# An antibody Fv against a Bacillales transcriptional regulator

A tyrosine, the only aromatic residue at this site, sits in a loop beside helices bearing leucines and acidic side chains. The target is a transcriptional regulator from Bacillales, possibly just one domain of it. All structures and binding outcomes here come from computation, not measurement.

Target: MTRQELQKLLTKKRTNLGYTHQEIADLLGTGITRQYYGMIEKGERRPSVNIAKKLGELLGINWTVFFE

Starting design: VH: QVHLVQSGAEVKEPGSSVTVSCKASGGSLRTVMVSWVRQAPGQGLEWMGGIIPLFDFTTSAQRFQGRVTFTADESTTTVYMDLSSLRSDDTAVYYCARGGSPDDSDSPYYSYRNLASWGQGTLVTVSS VL: EIVMTQSPATLSLSSGERATLSCRASRSIGTILAWYQQKPGQAPRLLIYDASKLATGFSARFAGSGSGTEFTLTISSLQSEDSAIYYCQQSKDKFRMTFGQGTKVEIK

This is the structural model for those sequences.
């Protein structure tokens, strides 16, 4: 999956669920900023496995997409 | 089917604290929002806040901030509400309610929204 | 905070009549609205979700409609078991859910 395809998938899943970048950052935990999540959504930053699994559960996607 | 069973009724003195438990049978609370809703005698429903155990995430309505704490046990089959600095207007039935859809789907969309399953309620009476 | 306002406070109707309950949101919530039925001495039951989807275990006499700020619950032919208090609830702000104050439906 290309960076652009990942960004499109993540953006669609998040917006269909009605979440802002800030709300996802809040769910991911203390010290996580909306900017950090924004970079993950753009494919500019790879999350840790722990964060990827949380996002997979939240967004209803296979967390391994972040590592392909 | 997930059933929620709450701890028994309590009578408390003003200024004290109460902990109400909410135990799931037939499932886990790990991936859903568990909300707490109270109802004073003859009054409507008031959302107090909730917990999503997967994220170690809690939120509360502004009027309860600083007084209410939500926790979950490690197995995520039991969640707790602790309400401190009790006063007489805290006398109410306290419900826990699990997010989800009525068709037992664990969709992320519904797990953090609808209050699909409710506990039986716990009466907390704060005496004068 | 999104304020939910219900009307009327009490709706007294004869058996077989059509009941119409209103719920207004202080700002747009799309279709992220639920209705709950509560009978005396019981916990609330989820009746309608996503503004219009009927929960399992309820008669098709119940119908929800609306979007944005204006929502309606309709009971097409009121029956004695429908006597209850009905609450609307938004979860558009999922970290600050709010309920309406309730509409009591009773049979004359």
């Amino acid at each position: 999956m290309t960076r652009q395809e990942l960004q499109k998938l993540l953006t669609k899943k998040r917006t269909n669920l009605g979440y802002t970048h800030q709300e996802i950052a809040d769910l991911l935990g203390t010290g996580i900023t909306r900017q950090y999540y924004g970079m993950i959504e753009k494919g500019e930053r790879r999350p840790s496995v722990n964060i990827a699994k949380k996002l997979g559960e939240l967004l209803g996607i296979n967390w391994t997409v972040f590592f392909e | 089917q997930v059933h929620l069973v709450q701890s028994g009724a309590e009578v408390k003195e003003p200024g004290s604290s109460v902990t109400v438990s909410c135990k799931a049978s037939g499932g886990s609370l790990r991936t859903v929002m568990v909300s707490w809703v109270r109802q004073a005698p003859g009054q409507g429903l008031e959302w107090m806040g909730g917990i999503i155990p997967l994220f170690d995430f809690t939120t509360s309505a502004q009027r309860f901030q600083g007084r209410v704490t939500f926790t979950a046990d490690e197995s995520t089959t039991t969640v707790y509400m602790d309400l401190s600095s009790l006063r007489s207007d805290d006398t109410a039935v306290y419900y826990c309610a699990r997010g989800g859809s009525p068709d037992d789907s664990d969709s992320p969309y519904y797990s953090y929204r609808n209050l699909a399953s409710w506990g039986q309620g716990t009466l907390v009476t704060v005496s004068s | 905070e999104i304020v939910m306002t219900q009307s009327p406070a009490t709706l007294s109707l004869s058996s077989g009549e059509r009941a119409t309950l209103s719920c207004r949101a202080s700002r747009s919530i799309g279709t992220i609205l639920a209705w709950y039925q509560q009978k005396p001495g019981q916990a609330p039951r989820l009746l309608i979700y996503d503004a219009s989807k009927l929960a399992t275990g309820f008669s098709a006499r119940f119908a929800g409609s609306g979007s944005g700020t204006e929502f309606t619950l309709t009971i097409s032919s009121l029956q004695s078991e429908d006597s209850a208090i009905y609450y609307c609830q938004q979860s558009k702000d999922k970290f600050r859910m709010t309920f309406g104050q309730g509409t009591k439906v009773e049979i004359k």

Numbering runs sequentially along each chain. Binder residues are marked VH or VL, and unmarked ones belong to the target. Initially, CDR-H2 rests against the target's helices, while CDR-H3 and CDR-L3 meet the loop around Tyr19. Each round modifies the current lead and is compared with it.

## Around the Tyr19 loop

Problem: What does VL Lys94→Pro do in CDR-L3?

Solution: Predicted binding is greatly improved, and this design becomes the current lead. The lysine touches Tyr19, hydrogen-bonds to the Gly18 backbone and forms a salt bridge with Glu23. Proline only rests against Glu23, but the pose shifts: VH Ile52 reaches Leu27, VH Arg30 and Thr31 settle against Glu57, and a few aromatic contacts go. VH Arg113 now binds Gly18 and Glu23, so the benefit may lie in the overall reseating.

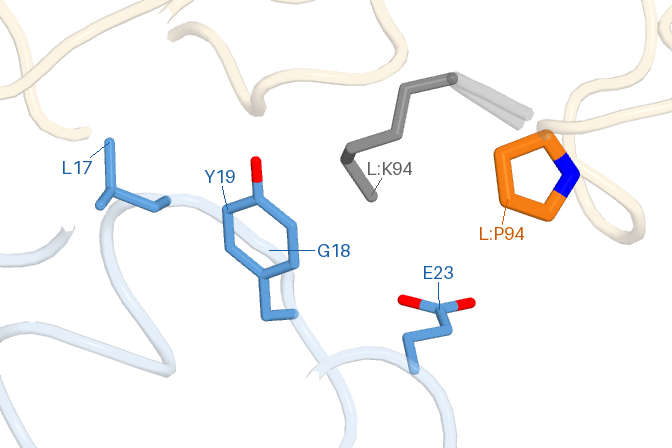
VL Lys94→Pro beside Gly18, Tyr19 and Glu23, with the old side chain gray, the new one orange and target residues blue. Dashes in these pictures mark polar contacts in a single prediction; the description keeps to bonds found in a majority of the models.

Problem: How does VH Phe57→Ile + Arg113→Asn fare?

Solution: It is predicted to bind far worse, with no reliable pose. Isoleucine lacks the ring that lies on Leu27, and neutral asparagine cannot replace the salt bridge to Glu23. Either loss could be responsible.

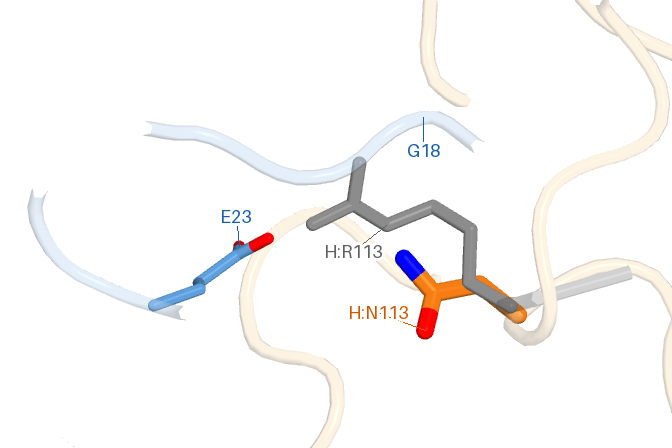
VH Arg113→Asn near Gly18 and Glu23, overlaid on the earlier pose.

Problem: What follows from VH Tyr112→Arg in CDR-H3?

Solution: The predicted effect is strongly negative. Arginine keeps the backbone hydrogen bond with Leu17 and the Tyr19 contact, and adds a Glu23 salt bridge and a hydrogen bond to the Gly18 backbone. However, tyrosine's packing against Gly18 and Glu23 disappears, and VH Pro102 leaves Leu17. The ring's fit apparently outweighs another charge pair.

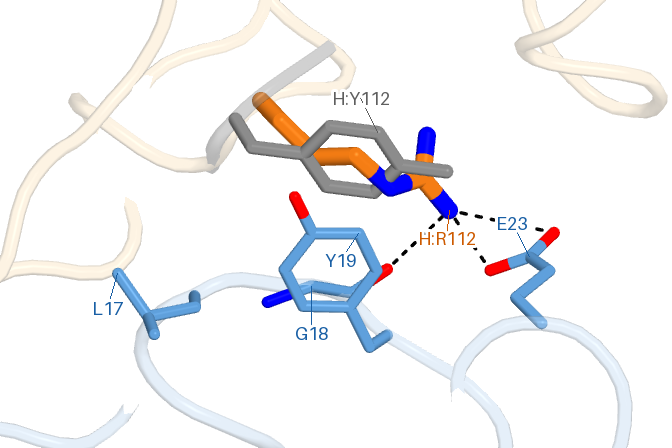
VH Tyr112→Arg with Leu17, Gly18, Tyr19 and Glu23.

## The helical face

Problem: What happens with VH Leu54→Tyr + Phe55→Tyr in CDR-H2?

Solution: The pair is computed to be highly unfavorable. Both positions lose their packing on Leu58, and VH Tyr55 also leaves Leu28, although it hydrogen-bonds to the backbone of Lys54 and Leu58. The pose shifts, pulling VH Ile52 off Leu27 and VH Pro102 off Leu17. The new polar bonds seem poor compensation for hydrophobic contact.

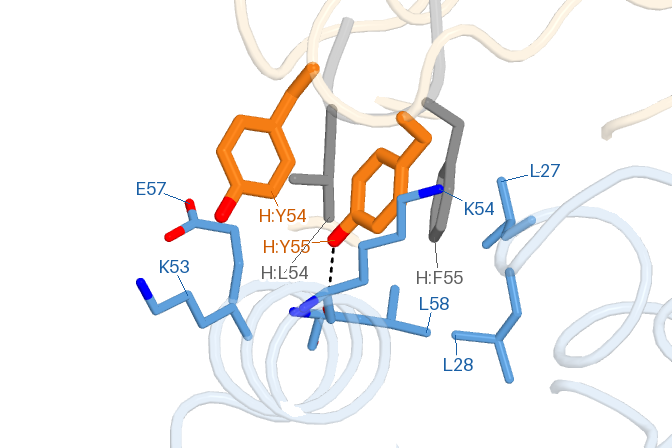
VH Leu54→Tyr + Phe55→Tyr near Leu27, Leu28, Lys54, Glu57 and Leu58.

Problem: What is the effect of VH Phe55→Arg?

Solution: This variant is far inferior by the score and has no dependable pose. Phenylalanine nestles among Leu27, Leu28, Lys54 and Leu58. A positive charge is probably costly among leucines and beside a lysine.

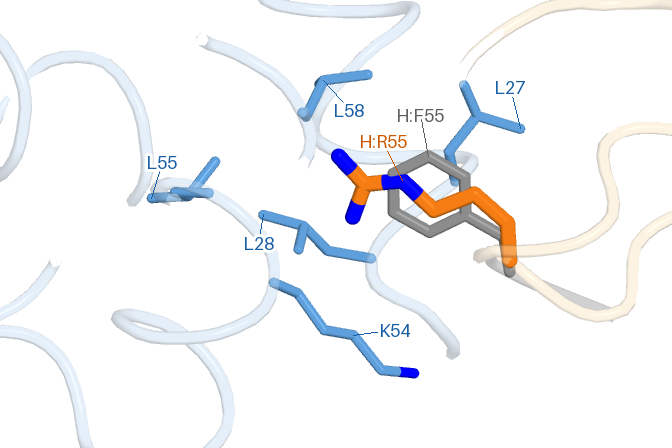
VH Phe55→Arg near Leu27, Leu28, Lys54 and Leu58, overlaid on the earlier pose.

Problem: How does VH Thr31→Gln in CDR-H1 compare?

Solution: Predicted binding is reduced. Threonine sits against Glu57, whereas the longer glutamine only grazes Tyr19, Glu57 and Leu58, and VL Phe95 loses Leu27. A compact side chain appears to fit better.

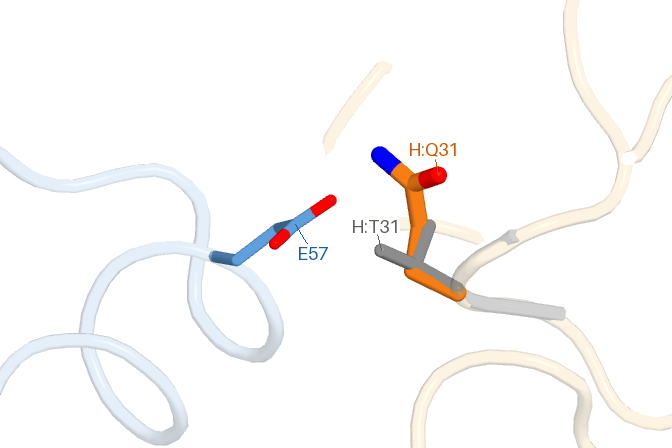
VH Thr31→Gln beside Glu57.

Problem: What comes of VH Ile52→Leu?

Solution: The swap is predicted to bind worse. Both isomers contact Leu27, so the contacts leave the difference unexplained. Isoleucine's branching near the backbone may suit the loop better.

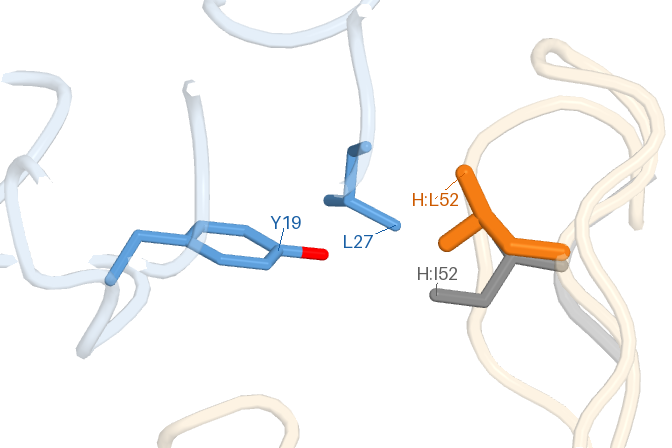
VH Ile52→Leu with Tyr19 and Leu27.

Problem: What does VH Phe55→Tyr do alone?

Solution: Predicted binding is sharply reduced, and the pose becomes uncertain. A single added hydroxyl is thus damaging even with VH Leu54 intact. As with arginine, the likely cause is a polar group in the pocket lined by Leu27, Leu28 and Leu58.

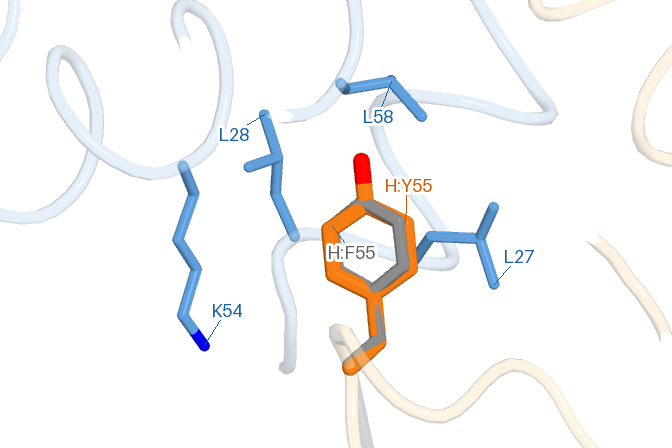
VH Phe55→Tyr near Leu27, Leu28, Lys54 and Leu58, overlaid on the earlier pose.

Problem: How does VH Arg30→Ser + Thr31→Met turn out?

Solution: The predicted effect is large and negative, leaving no trustworthy pose. Both original residues lean on Glu57, and the arginine pairs with its charge. Serine cannot form that salt bridge and methionine may be too long, but their effects are not separable.

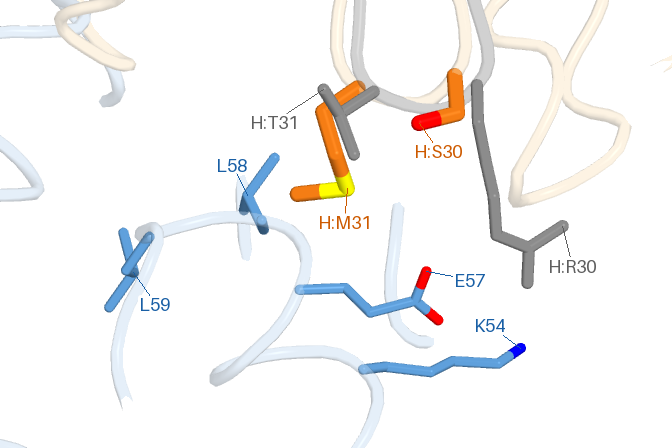
VH Arg30→Ser + Thr31→Met near Lys54, Glu57 and Leu58, overlaid on the earlier pose.

## CDR-H3 and CDR-H2 across the leucines

Problem: What results from VH Ser101→Ala + Arg113→Trp?

Solution: The design is much inferior by the score and cannot be placed with confidence. The serine only brushes Leu17, while the arginine binds Gly18 and Glu23. Trading its charge for a bulky ring is the likelier cause, though neither swap is tested alone.

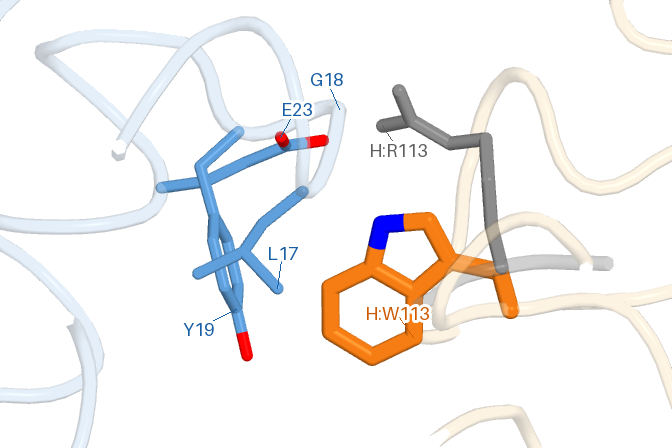
VH Arg113→Trp near Leu17, Gly18, Tyr19 and Glu23.

Problem: What about VH Leu54→Pro + Gly100→Leu?

Solution: Together they are computed to be very unfavorable, and no firm pose emerges. Proline removes the leucine that covers Glu57 and Leu58 and may distort CDR-H2. The glycine, at the fringe of Leu17, may also have little room to grow.

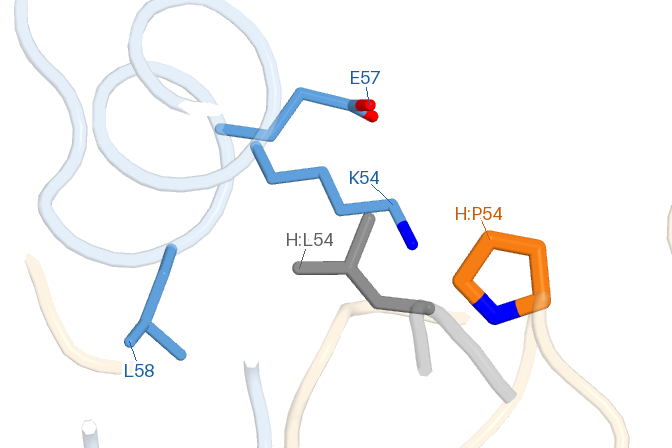
VH Leu54→Pro near Lys54, Glu57 and Leu58, overlaid on the earlier pose.

Problem: How is VH Phe57→Glu received?

Solution: It is predicted to bind much worse, without a credible pose. The ring that covers Leu27 gives way to a negative charge near the acidic Glu23 and Asp26. Together with the earlier isoleucine variant, this suggests that the aromatic surface matters.

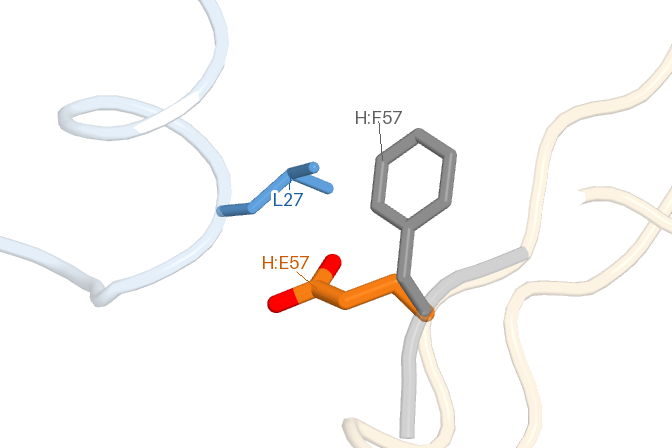
VH Phe57→Glu beside Leu27, overlaid on the earlier pose.

Problem: What does VH Leu54→Asn change?

Solution: Predicted binding is heavily reduced, and the pose is unresolved. Asparagine is close to leucine in size but polar, which points to a need for nonpolar contact with Leu58 and the carbon chain of Glu57.

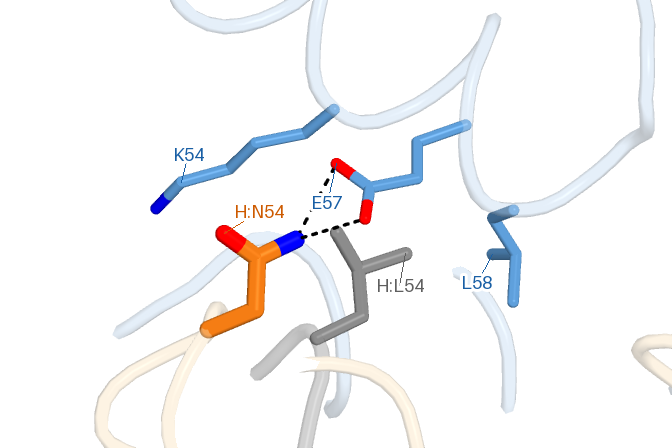
VH Leu54→Asn near Lys54, Glu57 and Leu58.

## CDR-H3 and the rim of the site

Problem: What is the outcome of VH Gly100→Asp + Ser101→Val?

Solution: The predicted effect is negative. Both positions lose their faint touch on Leu17, and neighboring VH Pro102 comes away from Leu59 and Gly60. The larger side chains may reshape the loop that positions this proline.

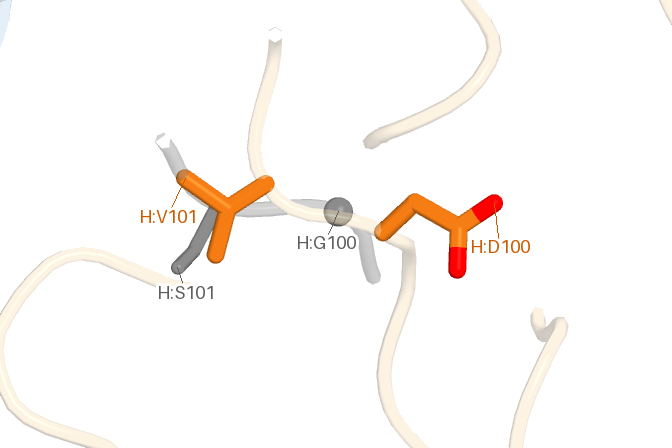
VH Gly100→Asp + Ser101→Val, with the old binder overlaid on the new pose and no target residue close enough to draw.

Problem: How does VH Asp103→Tyr + Arg113→Lys perform?

Solution: The pair is superior by the score and is carried into the current lead. The aspartate has no lasting contact, whereas tyrosine lies against Gly60 and hydrogen-bonds to the Glu57 backbone. Lysine preserves arginine's bonds to Gly18 and Glu23. The new tyrosine contacts plausibly help, but the swaps are only tested together.

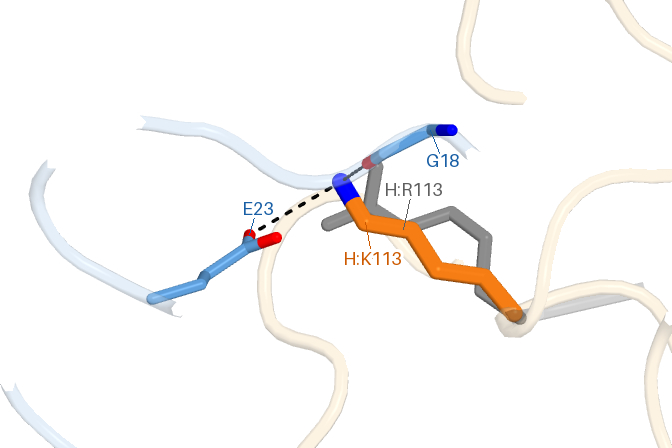
VH Arg113→Lys with Gly18 and Glu23.

Problem: What does VL Gly30→Asp do in CDR-L1?

Solution: Predicted binding is essentially unchanged, and the swap is not kept. Neither residue engages the target consistently, as expected for a position outside the interface.

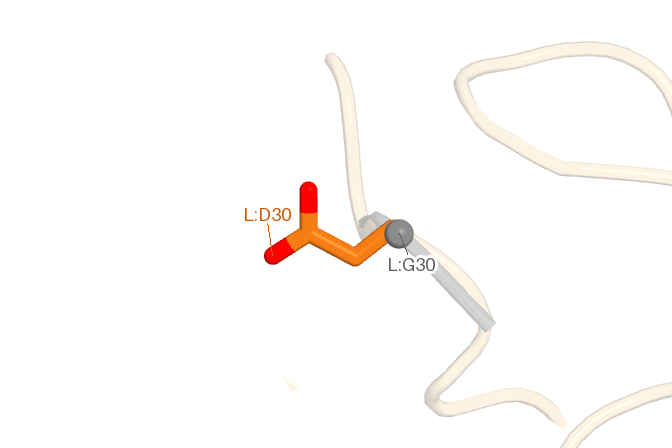
VL Gly30→Asp, with no target residue close enough to draw.

Problem: What follows from VH Ser107→Asn + VL Asp93→Ser?

Solution: The combination is computed to be favorable and becomes the current lead. Neither position holds a contact before or after, though VL Phe95 gains one with Glu23. Removing a negative charge facing an acidic site might help, but the contacts give no direct explanation.

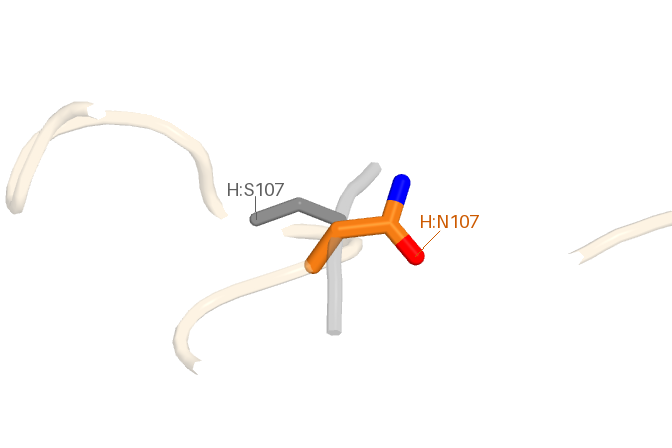
VH Ser107→Asn, with no target residue close enough to draw.

Problem: How does VH Gly100→Phe + Pro102→Ser fare?

Solution: The variant is predicted to bind far worse. Proline spans Leu17, Leu59 and Gly60, while neither new residue keeps hold of the target. Lost proline packing, a loop disturbed by the bulky ring, or both could account for this.

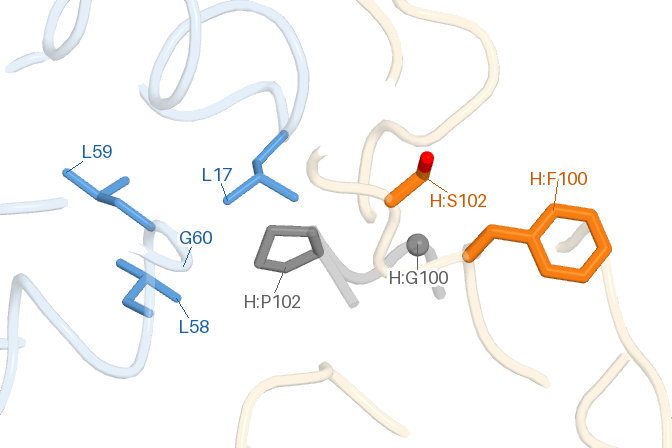
VH Gly100→Phe + Pro102→Ser near Leu17, Leu58, Leu59 and Gly60.

## The whole interface

The best design combines VL Lys94→Pro + Asp93→Ser with VH Asp103→Tyr + Ser107→Asn + Arg113→Lys. It is predicted to bind far better than the start, with a confidently modelled interface.

Final design: VH: QVHLVQSGAEVKEPGSSVTVSCKASGGSLRTVMVSWVRQAPGQGLEWMGGIIPLFDFTTSAQRFQGRVTFTADESTTTVYMDLSSLRSDDTAVYYCARGGSPYDSDNPYYSYKNLASWGQGTLVTVSS VL: EIVMTQSPATLSLSSGERATLSCRASRSIGTILAWYQQKPGQAPRLLIYDASKLATGFSARFAGSGSGTEFTLTISSLQSEDSAIYYCQQSKSPFRMTFGQGTKVEIK

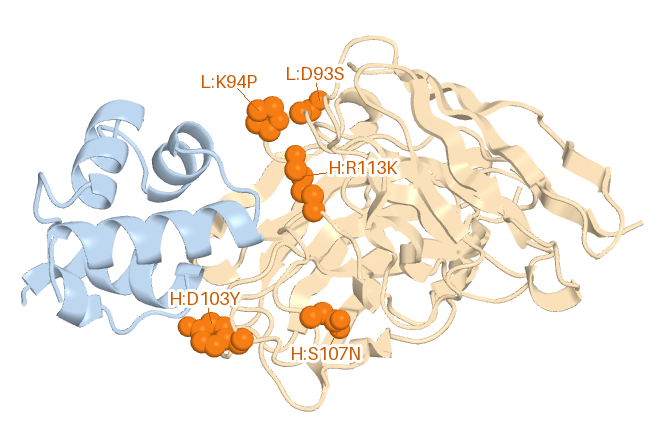
The final complex, with the target pale blue, the binder pale orange and side chains changed from the start as orange spheres.

The predictions favor nonpolar cover for the target's leucines: VH Ile52, Phe55 and Phe57 with VL Phe95 on Leu27, VH Leu54 and Phe55 on Leu58, and VH Pro102 across Leu17, Leu59 and Gly60. By the Tyr19 loop they favor the ring of VH Tyr112 and a proline at VL 94.

Around Glu57, the preferred design has positive VH Arg30, compact VH Thr31 and VH Tyr103 reaching the backbone. Arginine or lysine at VH 113 can pair with Glu23, though that contact is not evident in the final model and its importance is never isolated.

The predictions argue against polar or charged groups at VH 54, 55 and 57, even one hydroxyl on VH Phe55. More tentatively, since those swaps come in pairs, they also discourage enlarging VH Gly100.